# Nanobody design against a Brassica S-protein homolog

The target was an S-protein homolog from Brassica: MNRLIAFMFISAMFFGLNEACKKNIVMISNQLYSSRGNLLIECSDNKGKFSSNLLSFDASPFIISFSDYRWPKETRWDCTISHGENNKFYYDLQVYHANFQRCGQFRSWIAKDDGIWFTESYEDPAGFVLPWKTRT

The starting nanobody, numbered sequentially along its chain, was: QVQLVESGGALVQPGGSLRLSCAASGRTSDIYFMRWYRQAPGKEREWVAYIDVIRGGTLYEDSVKGRFTISRDDARNTVYLQMNSLKPEDTAVYYCAASLAGETDNSLYWGQGTQVTVSS

The predicted pose of the binder on its target:
Amino acid sequence: MNRLIAFMFISAMFFGLNEACKKNIVMISNQLYSSRGNLLIECSDNKGKFSSNLLSFDASPFIISFSDYRWPKETRWDCTISHGENNKFYYDLQVYHANFQRCGQFRSWIAKDDGIWFTESYEDPAGFVLPWKTRT
Amino acid sequence: QVQLVESGGALVQPGGSLRLSCAASGRTSDIYFMRWYRQAPGKEREWVAYIDVIRGGTLYEDSVKGRFTISRDDARNTVYLQMNSLKPEDTAVYYCAASLAGETDNSLYWGQGTQVTVSS
């Protein structure tokens, strides 16, 4: 067994904890405090898995729970997130990406009036990352 | 199957405190997320609190932040909602809900609810 493959297996066991690799989570929250409108969420991964929701203001967050594909296949989730009349405010964004299998990853995306905010931790405050785009 | 039983609902005075319990049984090892919801008379059911049972992270609806705390006891498969500084508008039936792991499906298992009444 080559050393690189053995190292990757050992590293995965240390990060996996216990006997099972914890699933990853992508979380999307609706914090559109000005409009209090709905957030349309449409997501897909790089193998065609699809998940969508019309998320009410301040509702329980929308969650995608998944395992990464085995190396060498990447894992990618992309979402279109829309709000406003006729969904005129939007963003098409990659909400998750991994080049190799990880365990227990967390990505939290928050739709606010000024745009999209992001954190990788429940504990850390989210930061502004993207302004809304407008459809013509 | 997952079974959820809420308990601890009562009549309390404004400003009082109450702790609700949600006991889970059945396929409890498959539960990834636990939530509390409430439904006031004549209103739609609304989310109150959320706990990630894998990572311990918690989230709260704005009107309860700083007053309510969700917590978990893994040894007893039980989730709690500690409610402090209770107000009349907190009067509702409180429901516990559980999510099993799913890549594209967040289906919820529901308890039967427990009544909380806040009045003088």

Every structure and binding outcome described here was predicted computationally, and none was measured.

## Round 1

Under the swaps Arg55 to Ser and Leu59 to Phe, predicted affinity fell sharply. In the starting binder's CDR2, Arg55 had hydrogen-bonded to the backbone of target Lys23, Gly104 and Gln105, while Leu59 lay against target Met27, Pro61 and Tyr122. The variant could not be placed reliably, and neither swap could be blamed alone. The starting design remained the current lead.

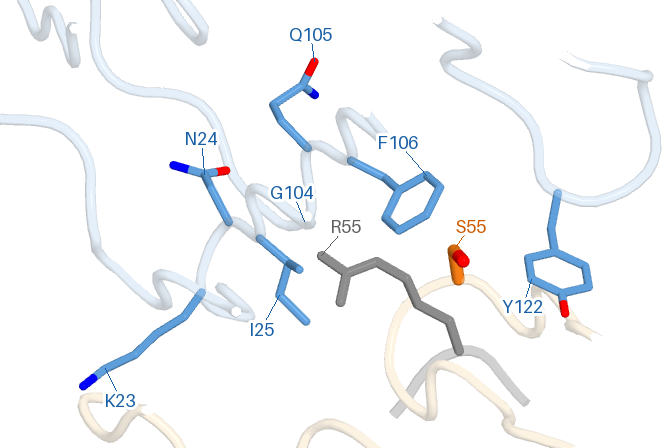
Arg55 to Ser, with the old side chain gray, the new one orange, and target residues including Lys23, Gly104 and Gln105 blue. Dashes in these pictures mark polar contacts in a single prediction; only those that persist from model to model count as bonds in the text.

## Round 2

The binder with Ser99 to Glu and Ser107 to Glu was a stronger predicted hit than the current lead. Neither CDR3 position held a steady target contact before or after, although binder Asp62 gained packing against target Asp58. The contacts did not readily explain the improvement. Both glutamates were carried forward.

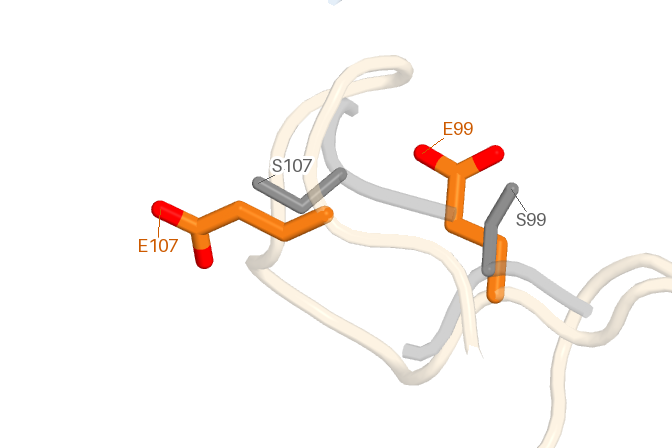
Ser99 to Glu and Ser107 to Glu, with no target residue near enough to draw.

## Round 3

Arg55 to Phe with Gly102 to Ser seemed to hurt predicted binding severely. Binder Arg55 had bonded to the backbone of target Lys23 and rested against Ile25, Phe106 and Tyr122, whereas Gly102 in CDR3 only grazed target Lys23 and Ser65. No dependable complex emerged, and the pair was dropped.

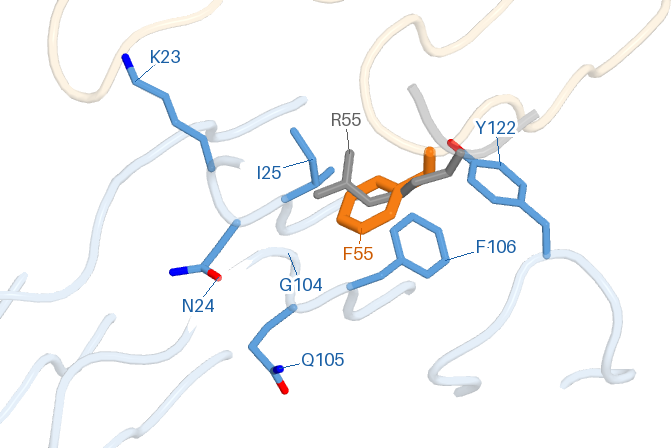
Arg55 to Phe beside target Lys23, Ile25, Phe106 and Tyr122.

## Round 4

Under Arg55 to Phe alone, computed affinity moved far downward. The binding mode was again uncertain, so this swap sufficed for a loss like the preceding one. A phenyl ring can cover nonpolar surface but cannot donate hydrogen bonds, which suggested that arginine's bond to the target backbone mattered.

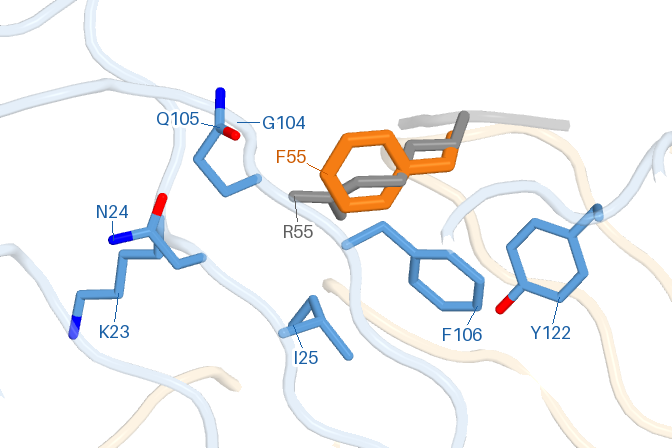
Arg55 to Phe near target Lys23, Gly104, Gln105 and Tyr122.

## Round 5

The binder with Arg55 to Val and Thr58 to Met was a much weaker predicted hit than the current lead. Thr58, in CDR2, had only brushed target Tyr122. Valine lacks arginine's reach and polar tip, a plausible cause, but the swaps were not separated and there was no trustworthy pose to inspect.

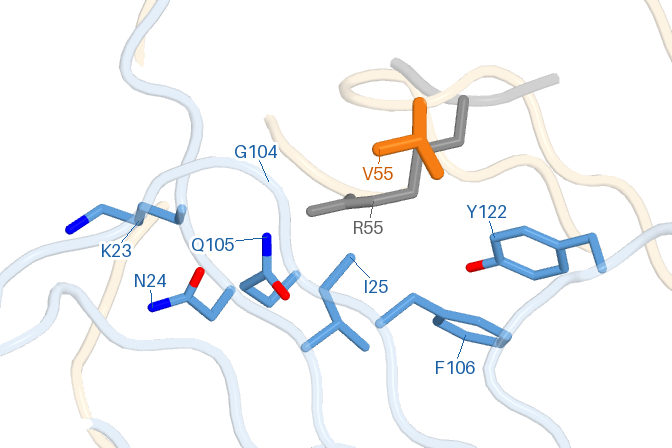
Arg55 to Val beside target Lys23, Ile25, Phe106 and Tyr122.

## Round 6

Arg55 to His appeared to hurt modelled binding. Histidine still lay against target Ile25 and Tyr122 and bonded to the backbone of target Gly104, but it gave up the contacts with Lys23 and Phe106. Binder Trp47, Asp62 and Ala101 also lost packing against target Asp58, Tyr33 and Lys23, respectively. Keeping a backbone hydrogen bond may have made histidine less costly than phenylalanine, but arginine stayed.

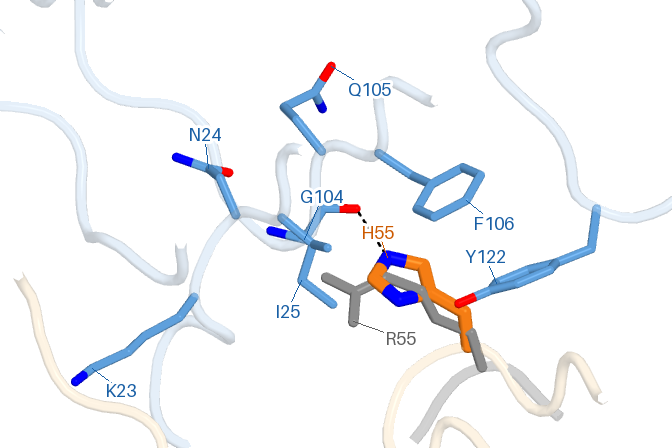
Arg55 to His among target Ile25, Gly104 and Tyr122.

## Round 7

Under Arg55 to Phe and Glu107 to Asp, expected affinity dropped steeply. Binder Glu107 had no stable partner on the target, and the variant found no convincing placement. Shortening this acidic side chain evidently did not offset the phenylalanine.

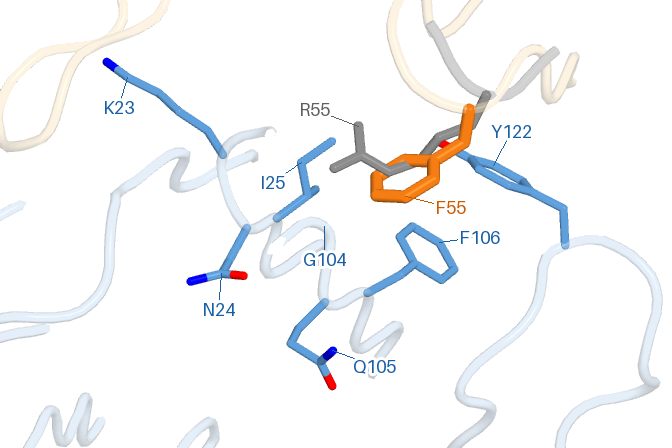
Arg55 to Phe with target Lys23, Asn24, Ile25 and Tyr122.

## Round 8

The binder with Arg35 to Leu and Arg55 to Asn was a far weaker computed hit than the current lead. Arg35, in CDR1, had hydrogen-bonded to target Ser60, which leucine merely skimmed. Binder Asn55 touched only target Tyr122 and made no backbone bond, hinting that polarity without reach was insufficient. Framework contacts with target Asp58 also disappeared. The loss could not be divided between the swaps.

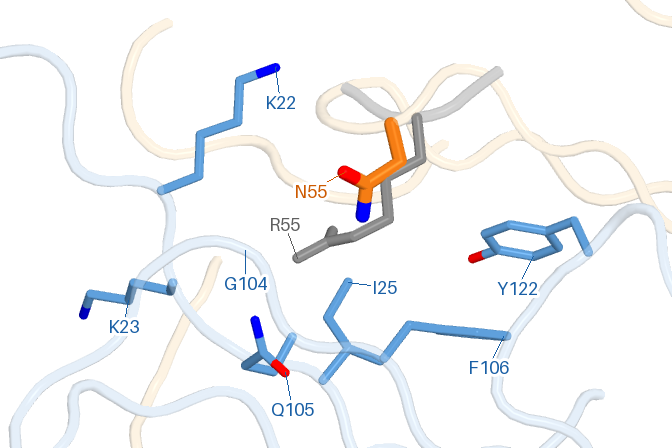
Arg55 to Asn near target Lys22, Lys23, Ile25 and Tyr122.

## Round 9

Thr58 to Gly with Asp105 to Pro seemed to weaken predicted binding. Binder position 58 remained at the margin of target Tyr122, and position 105 in CDR3 had no steady contact in either form, so the contacts offered no explanation. Glycine loosens a backbone and proline restricts it, and either might have disturbed its loop.

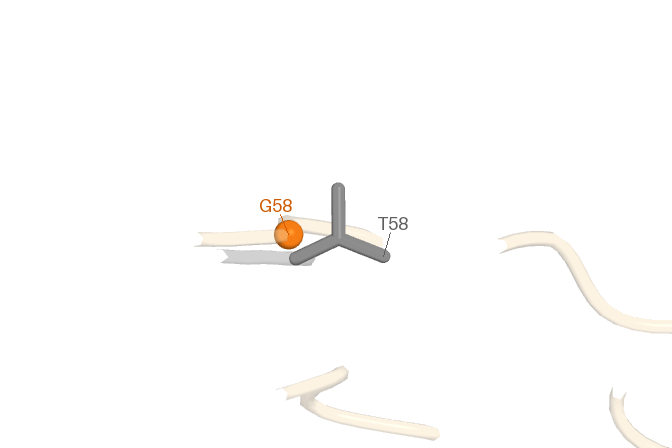
Thr58 to Gly, with no target residue close enough to show.

## Round 10

Under Arg55 to Val and Asp105 to Tyr, modelled affinity declined greatly. As with the earlier valine variant, no reliable complex was obtained. Binder Asp105 had no steady contact to lose, making removal of the arginine the likelier cause, though not an isolated one. The design from round 2 remained the current lead.

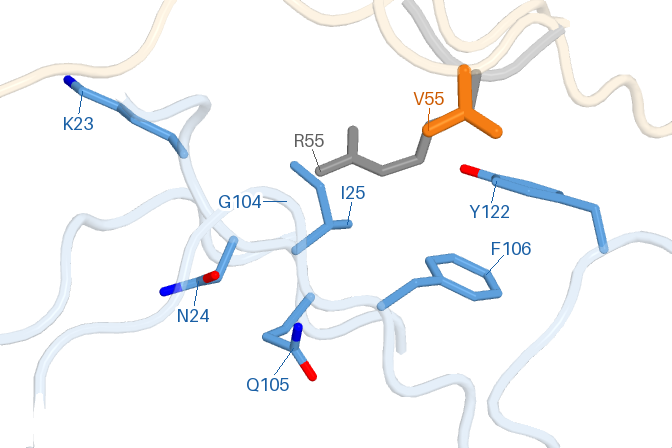
Arg55 to Val near target Lys23, Gly104, Phe106 and Tyr122.

## Round 11

The binder with Thr104 to Gly was a stronger predicted hit than the current lead. Threonine had made no lasting contact, whereas the new CDR3 glycine formed a backbone-to-backbone hydrogen bond with Ser65 in a target strand. Neighbouring binder Glu103 gained packing against target Phe66 and hydrogen bonds to Ser67, while binder Tyr50 lost contact with target Met27. Removing the side chain probably helped the loop settle along the strand. The glycine was carried forward.

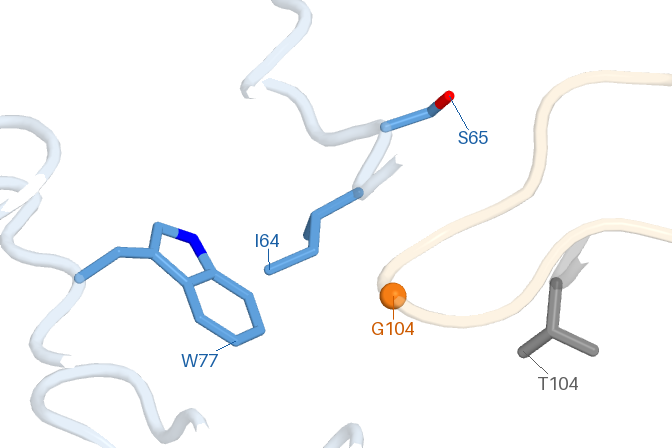
Thr104 to Gly, with the old binder laid onto the new pose, beside target Ile64, Ser65 and Trp77.

## Round 12

Tyr32 to Glu appeared to impair computed binding. This CDR1 tyrosine had leaned on target Lys23 and bonded to its backbone, whereas glutamate bonded to target Ser65. Binder Arg55 also lost its contacts with target Gly104 and Phe106, and binder Glu103 left target Phe66. An aromatic ring along the lysine apparently served better than an opposite charge, and tyrosine was retained.

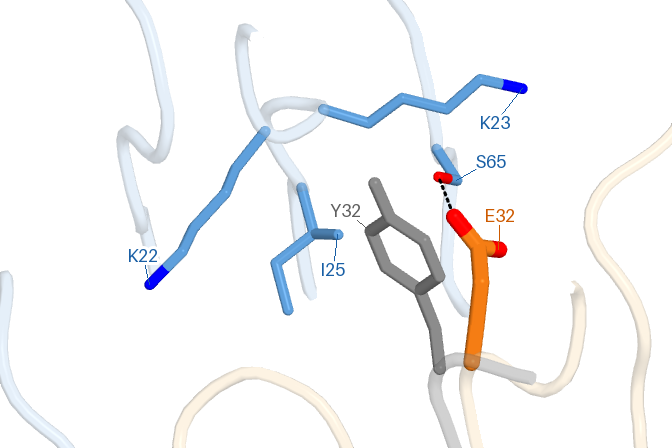
Tyr32 to Glu beside target Lys22, Lys23, Ile25 and Ser65.

## Round 13

Under Arg55 to Phe and Gly104 to Val, the binder's predicted affinity fell heavily. Phenylalanine nestled against target Ile25, Gly104, Phe106 and Tyr122 without arginine's backbone bonds, again suggesting that packing could not replace them. Binder Val104 kept the backbone bond to target Ser65 and touched Lys49 and Trp77. That bond therefore did not require glycine, although valine's own effect remained unknown.

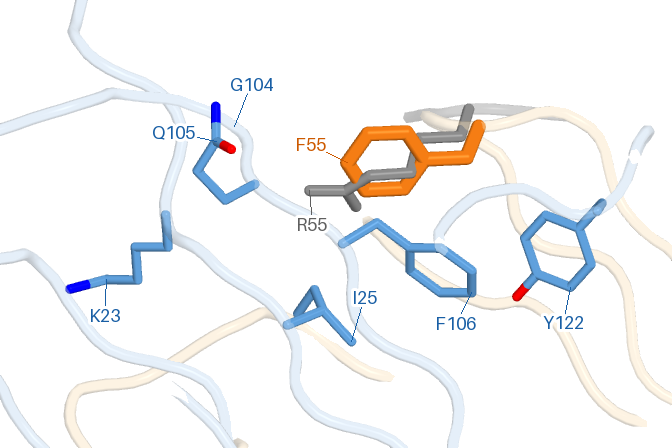
Arg55 to Phe among target Ile25, Gly104, Phe106 and Tyr122.

## Round 14

The binder with Phe33 to His and Gly104 to Arg was a much weaker modelled hit than the current lead. In CDR1, histidine preserved contact with target Ile25 and Ile63, though a polar ring may suit them less well. Binder Arg104 lost the bond to target Ser65, and binder Glu103 lost its salt bridge to target Lys23, packing with Phe66 and bond to the Ser67 backbone. A loosened CDR3 was a plausible cause, but either swap could have contributed.

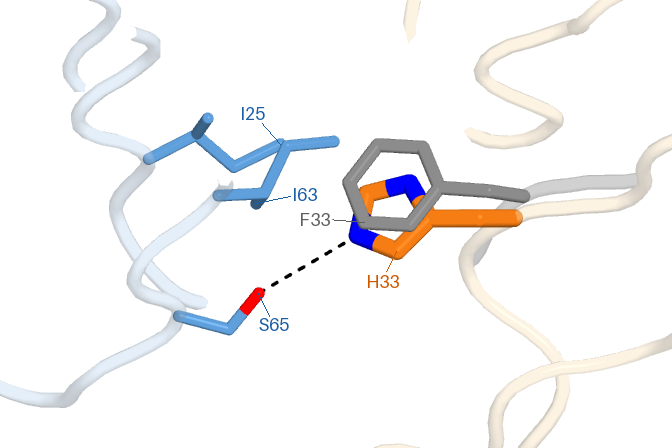
Phe33 to His beside target Ile25, Ile63 and Ser65.

## Round 15

Tyr50 to Ile with Glu103 to Asp seemed to help predicted binding. Tyr50, in CDR2, had contacted target Ile63 and hydrogen-bonded to Tyr122, while isoleucine only grazed Ser60 and Pro61. Binder Asp103 kept the salt bridge to target Lys49 and lay against it, but relinquished Lys23, Phe66 and Ser67.

Elsewhere, binder Phe33 gained contact with target Met27, and binder Leu59 with target Tyr122. Binder Trp47 now bonded to the backbone of target Asp58, whose bond with binder Asp62 and closeness to the like-charged binder Glu61 were both lost. Repacking and reduced repulsion may have outweighed the losses, though neither swap could be credited alone. Both were carried forward.

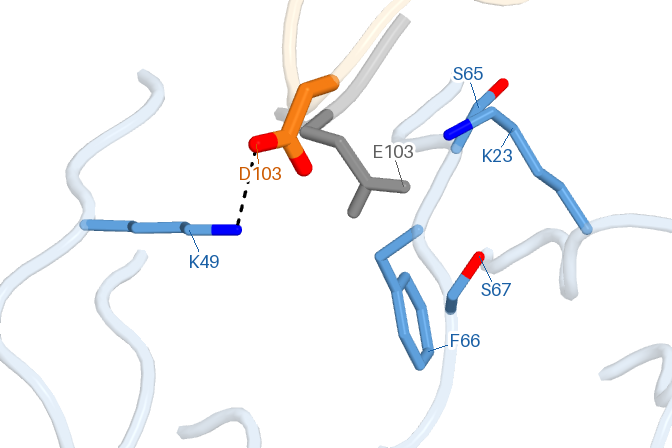
Glu103 to Asp near target Lys23, Lys49, Phe66 and Ser67.

## Round 16

Under Gly57 to Trp, computed affinity moved sharply downward. This CDR2 glycine had lain just within reach of target Tyr122, and the variant could not be positioned with confidence. The large indole may have crowded the interface, or the loop may have needed glycine's flexibility. The swap was discarded.

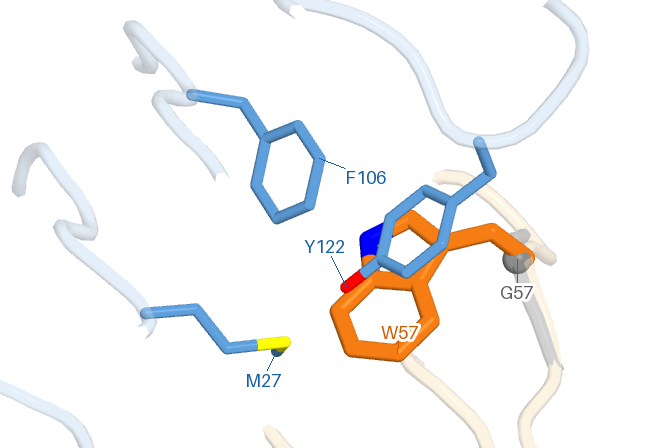
Gly57 to Trp, with the variant laid onto the earlier design's pose, beside target Met27, Phe106 and Tyr122.

## The resulting design and the target's preferences

The best design came from round 15 and combined Tyr50 to Ile, Ser99 to Glu, Glu103 to Asp, Thr104 to Gly and Ser107 to Glu. It was predicted to bind far better than the start, with a confidently modelled interface.

Its sequence was: QVQLVESGGALVQPGGSLRLSCAASGRTSDIYFMRWYRQAPGKEREWVAIIDVIRGGTLYEDSVKGRFTISRDDARNTVYLQMNSLKPEDTAVYYCAAELAGDGDNELYWGQGTQVTVSS

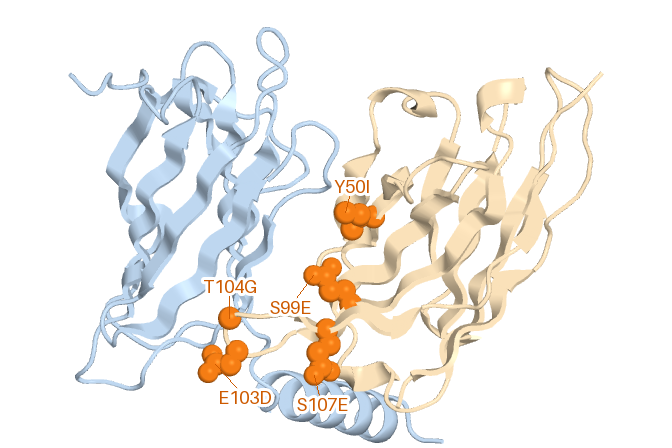
The final complex, with the target pale blue, the binder pale orange and side chains differing from the start as orange spheres.

The predictions most clearly favored arginine at binder position 55, where a long hydrogen-bond donor reached the backbone of target Lys23, Gly104 and Gln105. They also favored Tyr32 against target Lys23 and, in CDR3, glycine at 104 beside target Ser65. Aspartate at 103, facing target Lys49, was favored jointly with Ile50, as was the glutamate pair at 99 and 107.

The preferred model kept nonpolar binder Phe33 and Leu59 over the target patch of Ile25, Met27, Pro61, Ile63 and Tyr122. Binder Arg35, Trp47, Asp52 and Asp62 hydrogen-bonded to target Ser60, Asp58, Tyr122 and Tyr33, respectively, although none of these binder positions was tested alone. The predictions argued against replacing Arg55, putting glutamate at 32 or adding tryptophan's bulk at 57, and, on the evidence of paired swaps only, against drawing CDR3 away from the target strand.